Designing a minibinder against an archaeal TerB family tellurite resistance protein

Target sequence: MALQSSRGLYLFLRTLEVAVDDDVITEDEMAILNILSRCLDLPDGVIGSCWAVVRGSMASPITSEQEASWSGKRLGDATCYQSAIIAALDDEVITEEEMAMLDCLRKAMGIQTNEHAMVAEAVLHMINNAGEERHRDRFEAYLTSHPYR

Starting binder sequence: QLEKEEEELDEIIEEVREFKKYALPEFYIVALALEANAEYVKIYIENLDDDDIDEEVLQDIEDEIDKLKDQLKELKAEDRRARRRRRRRRRR

The predicted pose of the binder on its target:
Amino acid sequence: MALQSSRGLYLFLRTLEVAVDDDVITEDEMAILNILSRCLDLPDGVIGSCWAVVRGSMASPITSEQEASWSGKRLGDATCYQSAIIAALDDEVITEEEMAMLDCLRKAMGIQTNEHAMVAEAVLHMINNAGEERHRDRFEAYLTSHPYR
Amino acid sequence: QLEKEEEELDEIIEEVREFKKYALPEFYIVALALEANAEYVKIYIENLDDDDIDEEVLQDIEDEIDKLKDQLKELKAEDRRARRRRRRRRRR
């Protein structure tokens, strides 16, 4: 499929580069990529074309000038980052590769300490309402093993 | 000043909670994300200083609320389509 240049595509490609570092996408990494494609409003089936771009077999539609112009932070960036965290929590353990993907996304979006704190509060509110004690433990483990820098 | 937006977010949260009761397992994690996202926007609003609220901030909030509504609508549609596929498999 032909890829349309967008900020969402840029963020997705950055995250995908981390996921395909060893030429294998795990089920856990795929869950993150699927929820990201939803919240970044990307077409169904985008992963295949994006993989071709990351591997260098297809040209990126994104120019250096466009990348420079996409520096501004949006409210939707924080909720998208949060969605990726929640997808990662679906597993028993957040892997080193998943943490790298979340870090890449957070840095690319410019998520600051106060925004991360609000993400944490929102996730805990949701977990408490849902009665999902296992998600609480996993989220707290993530914060302990990966303090915001 | 943002009471209408907060009420809309509360409605989204209640609608997601109801959807979660009957959602197929493959859609549950996406529903959790929508619920948390609505909670985040509420917290964001609660942390806004009155001096920081301008037209751009208001538009960002409205856009995110509209996005959440659209995502919930699509998620429900996906659940209905998946349920139709499962019924066809049972009849075979």

All structures and binding changes described here are computational predictions, and none has been checked by measurement.

1. The first candidate combines N37H in binder helix 2 with E78L in helix 3. Computed binding goes down. H37 keeps hydrogen bonds to target Q82 and S83, but L78 cannot form the salt bridge that E78 makes with target R38. That lost charge pair is a plausible cause, although the replacements are not tested separately. The starting binder remains the working design.

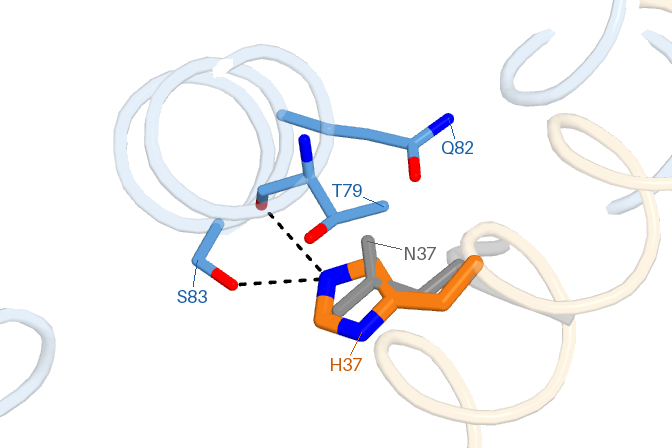
N37H beside target T79, Q82 and S83, with the old side chain gray, the new one orange and target residues blue. Only one of the repeated predictions is pictured each time, with dashes for its possible hydrogen bonds; the text follows the consensus of the predictions, so the two can differ.

2. V30I, in helix 2, leaves predicted binding about the same. Valine and the slightly larger isoleucine both rest against target R38, and the extra carbon finds no new partner. V30 stays.

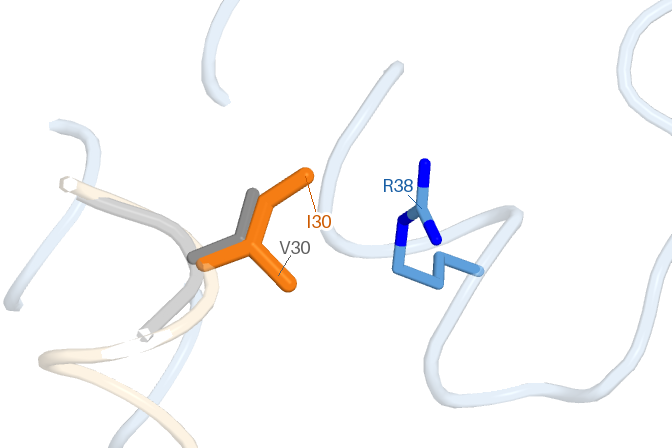
V30I beside target R38.

3. Pairing E39F with Y40M in helix 2 gives a large predicted loss. F39 keeps the glutamate's contact with target H125 but loses A122. M40 gives up the tyrosine's packing against target L75 and M118 while reaching Q82 and A122. A poorer fit to this largely nonpolar surface may be responsible, but neither replacement can be singled out. Both are dropped.

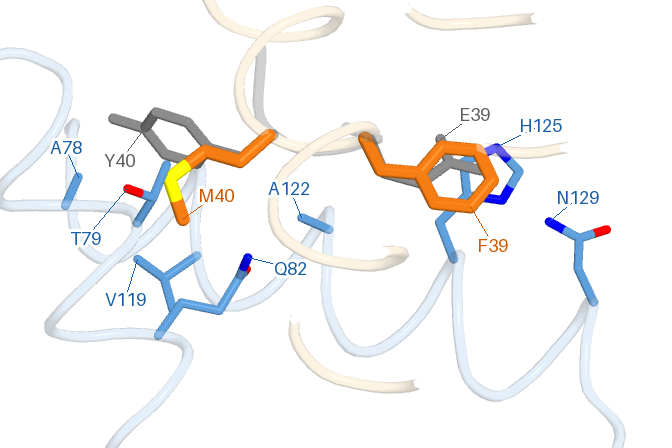
E39F and Y40M with target A78, T79, Q82, V119, A122, H125 and N129.

4. E78I, in helix 3, is predicted to diminish binding sharply. Isoleucine has no lasting contact with the target, so the salt bridge to target R38 disappears. Both candidates that make this position nonpolar fare worse, suggesting that its negative charge matters, though the contacts do not explain why this loss is the larger. E78 is retained.

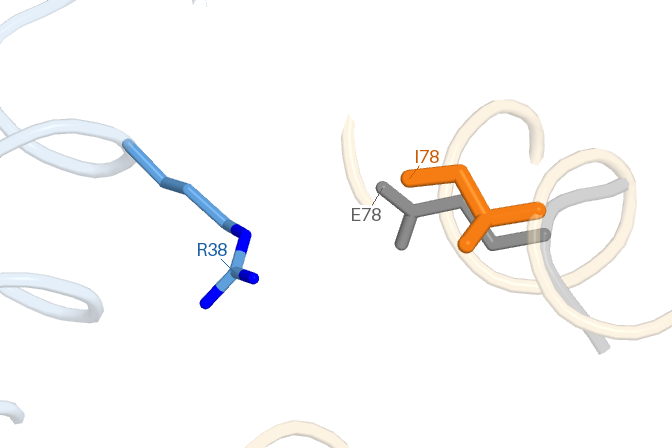
E78I near target R38.

5. With F27Y and Y40W, both in helix 2, computed binding falls. Position 27 only grazes target R38 with either ring. W40 keeps the tyrosine's partners and adds target Q82 and A122, while binder Y44 takes over from N47 against target M118. These broader contacts do not account for the loss, and the pair is set aside.

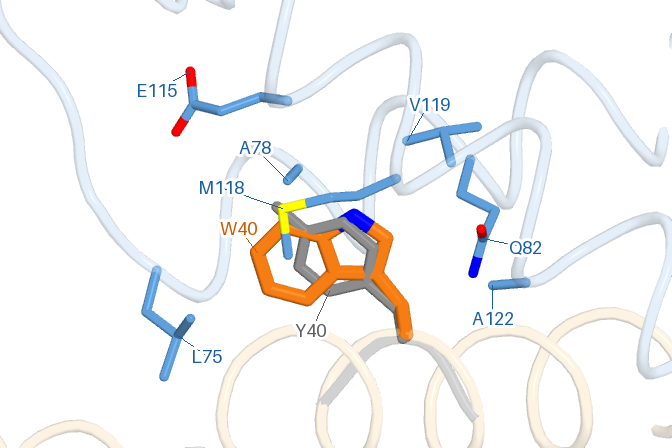
Y40W with target L75, A78, Q82, E115, M118, V119 and A122.

6. I43K, in helix 2, produces a predicted loss. Isoleucine lies against target M118, E121 and A122. Lysine keeps M118 and forms a salt bridge with E121, but leaves A122, and binder Y28 loses its hydrogen bond to target E132. The new charge pair apparently does not make up for the lost contacts, so I43 stays.

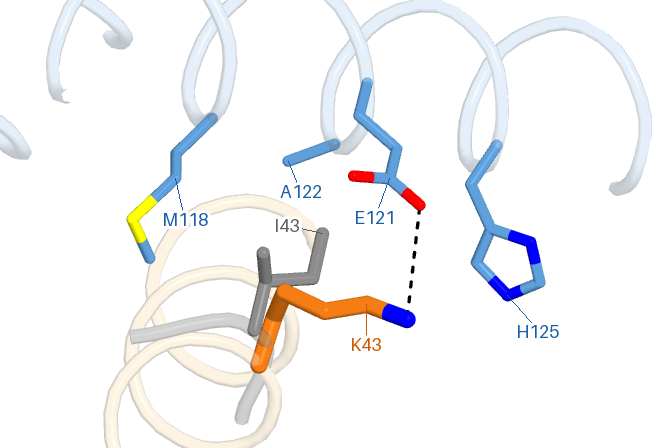
I43K with target M118, E121, A122 and H125.

7. Predicted binding holds level with Y44L in helix 2. Leucine preserves the tyrosine's contact with target L75 and adds M118, while binder Y40 loses touch with that same L75. An aliphatic side chain seems to serve this greasy patch about as well as a ring. The working design is unchanged.

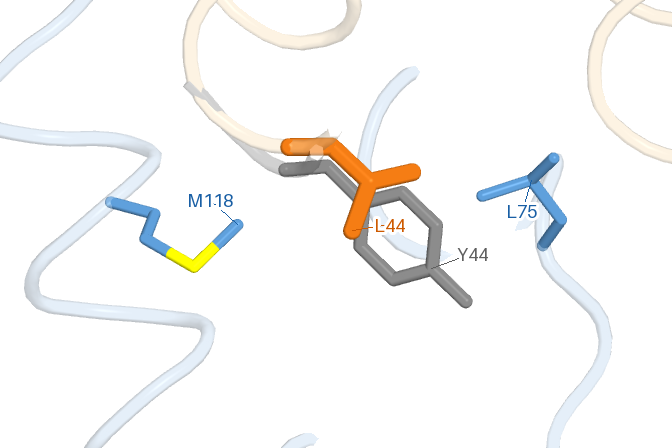
Y44L with target L75 and M118.

8. I61L, in helix 3, makes no appreciable difference to computed binding. Leucine settles against target L75, which isoleucine only brushes, and binder I43 gains a contact with target H125. This added packing brings no evident benefit, and I61 is kept.

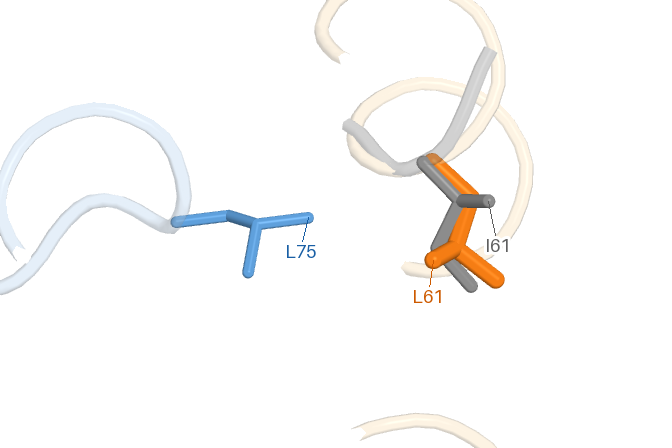
I61L beside target L75.

9. E39L, in helix 2, is predicted to boost binding. Glutamate lies against target A122 and H125 without forming a salt bridge; leucine keeps both contacts and extends to M126. A nonpolar side chain probably suits this surface better than an unpaired charge. Shape may matter too, since phenylalanine in candidate 3 contacts only H125. This candidate becomes the working design.

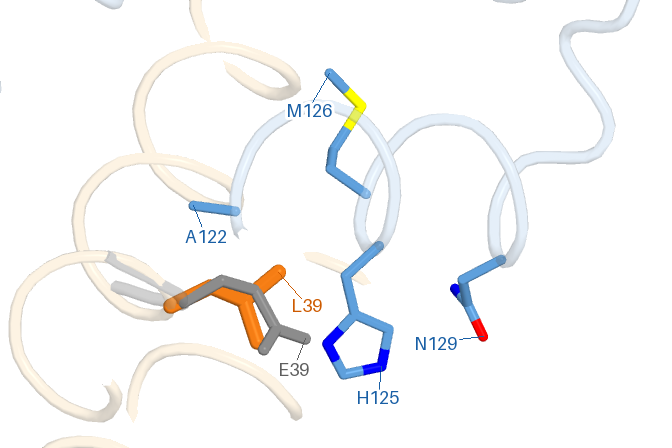
E39L with target A122, H125, M126 and N129.

10. For L32R, in helix 2, the predicted outcome is essentially neutral. Arginine retains the leucine's contact with target M126, reaches I86 and H135, and forms salt bridges with D90 and E132. Meanwhile binder I29 loses contact with target I86. That loss and the cost of stripping water from charged groups may offset the new interactions. L32 stays.

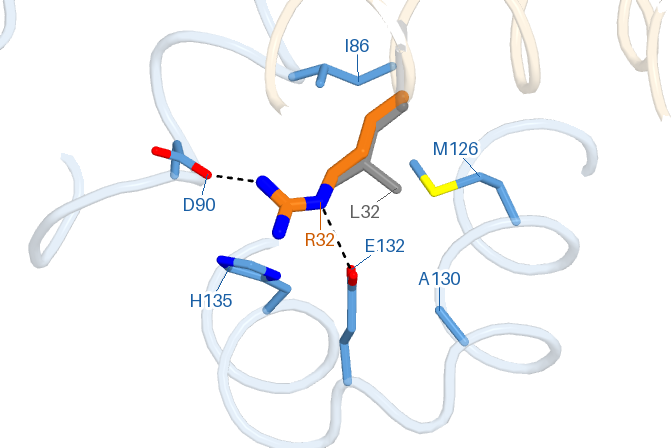
L32R with target I86, D90, M126, A130, E132 and H135.

11. I29T, in helix 2, yields a predicted gain. Threonine, branched like isoleucine, still fits against target I86 and D90, and its hydroxyl adds a hydrogen bond to D90. Giving that carboxylate a polar partner while preserving the packing is the likely advantage. T29 joins L39 in the working design.

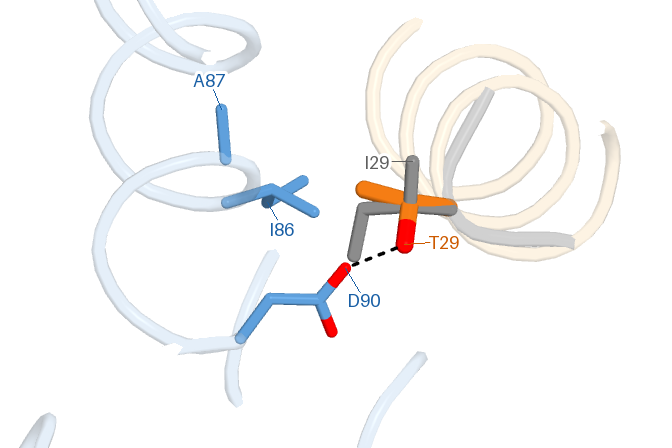
I29T with target I86, A87 and D90.

12. Y40H, in helix 2, leaves computed binding roughly where it was. The smaller ring loses target L75 and A78, keeps T79, M118 and V119, and gains A122 and a hydrogen bond to Q82. Binder L39 loses its own contact with A122. The exchanges appear to balance, showing that tyrosine is not the only workable residue here, but Y40 is retained.

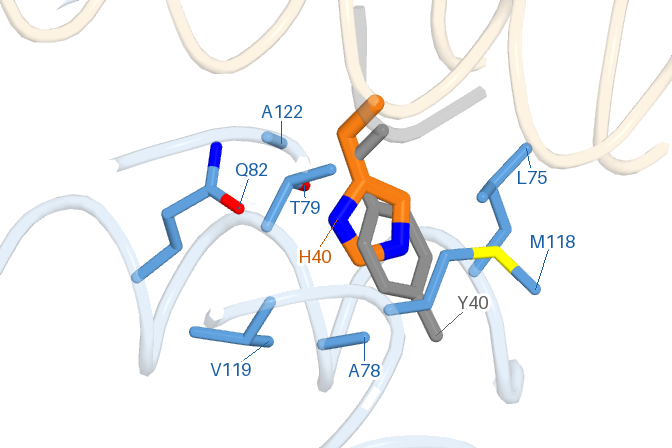
Y40H with target L75, A78, T79, Q82, M118, V119 and A122.

13. K67H and E74R are introduced together in helix 3, and computed binding goes up. H67 keeps the lysine's hydrogen bond to the backbone of target C39 and adds one to D41, which binder Q71 now also engages. Where E74 had no stable contact, binder R74 forms a salt bridge with target D44, although it also lies against the like-charged target R38. Better pairing with these acidic loop residues may explain the gain, but the credit cannot be divided. Both replacements enter the working design.

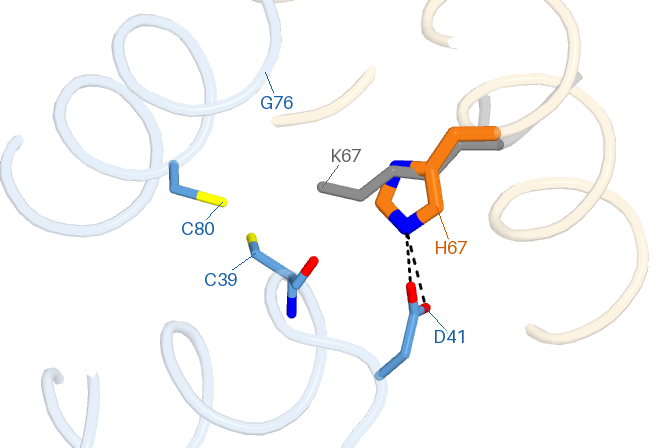
K67H with target C39, D41, G76 and C80.

14. E35I, in binder helix 2, brings no clear change in predicted binding. Either side chain rests on target M126. Nearby, target E132 trades its hydrogen bond with binder Y28 for a salt bridge with K20 and a contact with L32. Unlike E39L, this removal of a charge gives the side chain no new partner, and E35 stays.

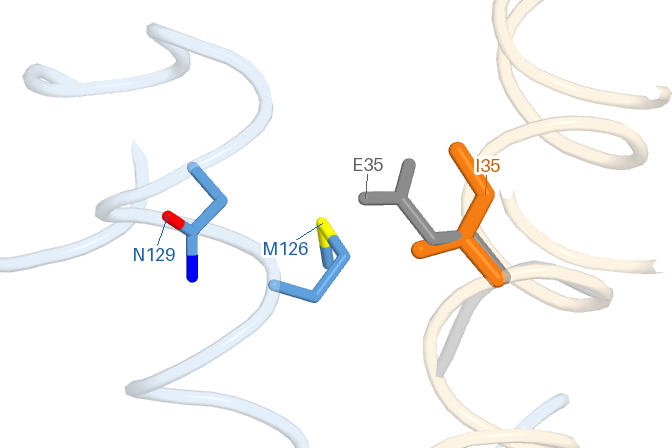
E35I with target M126 and N129.

15. Computed binding is little affected by D60N in helix 3. Aspartate touches target R74 and L75 and hydrogen bonds to the L75 backbone, whereas neutral asparagine barely reaches either residue. These contacts therefore seem to contribute little. The working design keeps D60.

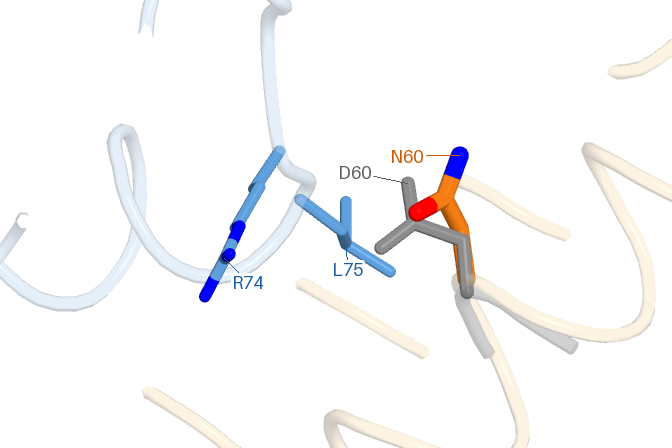
D60N with target R74 and L75.

16. Combining Y44F in helix 2 with L75A in binder helix 3 leaves predicted binding about level. F44 lies against target L75 and M118, as Y44 does in the working design, suggesting that the hydroxyl is dispensable. Binder position 75 only skims target R38 as either leucine or alanine. Neither replacement is adopted.

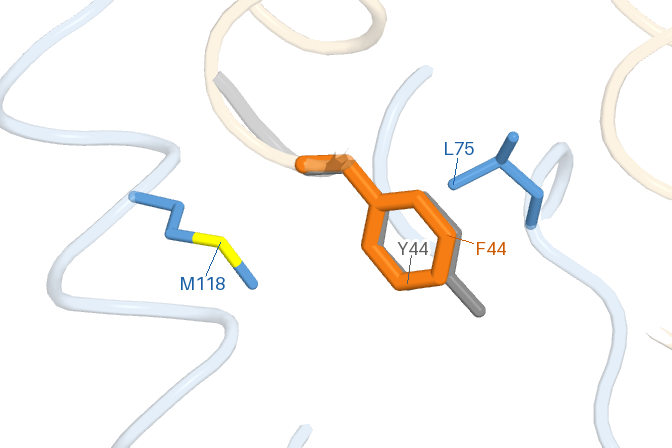
Y44F with target L75 and M118.

The best design overall is candidate 13, which carries I29T, E39L, K67H and E74R. It shows a large predicted gain over the starting binder, and its interface is modelled with confidence.

Final binder sequence: QLEKEEEELDEIIEEVREFKKYALPEFYTVALALEANALYVKIYIENLDDDDIDEEVLQDIEDEIDHLKDQLKRLKAEDRRARRRRRRRRRR

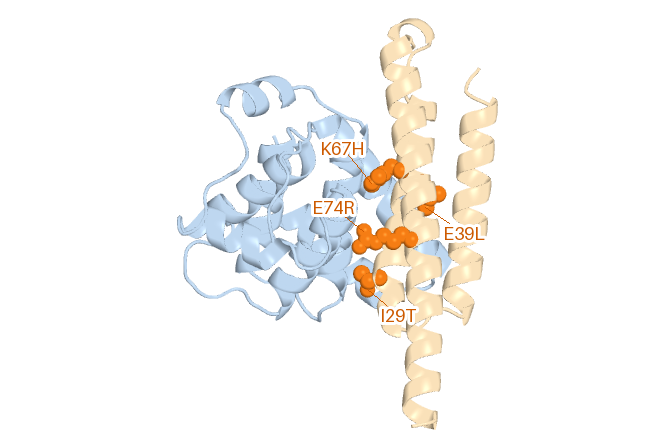
The final complex, with the target pale blue, the binder pale orange and side chains that differ from the start shown as orange spheres.

Against this target, the predictions favor a binder whose helix 2 combines nonpolar packing with well-placed hydrogen bonds. Leucine suits position 39, against target A122, H125 and M126, and isoleucine is preferred to lysine at 43, beside target M118. Position 40 accepts tyrosine or histidine near target T79 and V119, while 44 accepts tyrosine, leucine or phenylalanine against target L75 and M118. A small hydroxyl-bearing residue is favored at 29, facing target D90, and N37 supplies hydrogen bonds to target Q82 and S83.

On helix 3, the predictions favor polar complementarity: glutamate at 78 for target R38, and histidine at 67 together with arginine at 74 for target D41 and D44. They argue most clearly against a nonpolar residue at 78 and a lysine at 43, and also against the pairs E39F with Y40M and F27Y with Y40W. Extra contacts alone, even salt bridges such as those of R32, do not reliably improve predicted binding.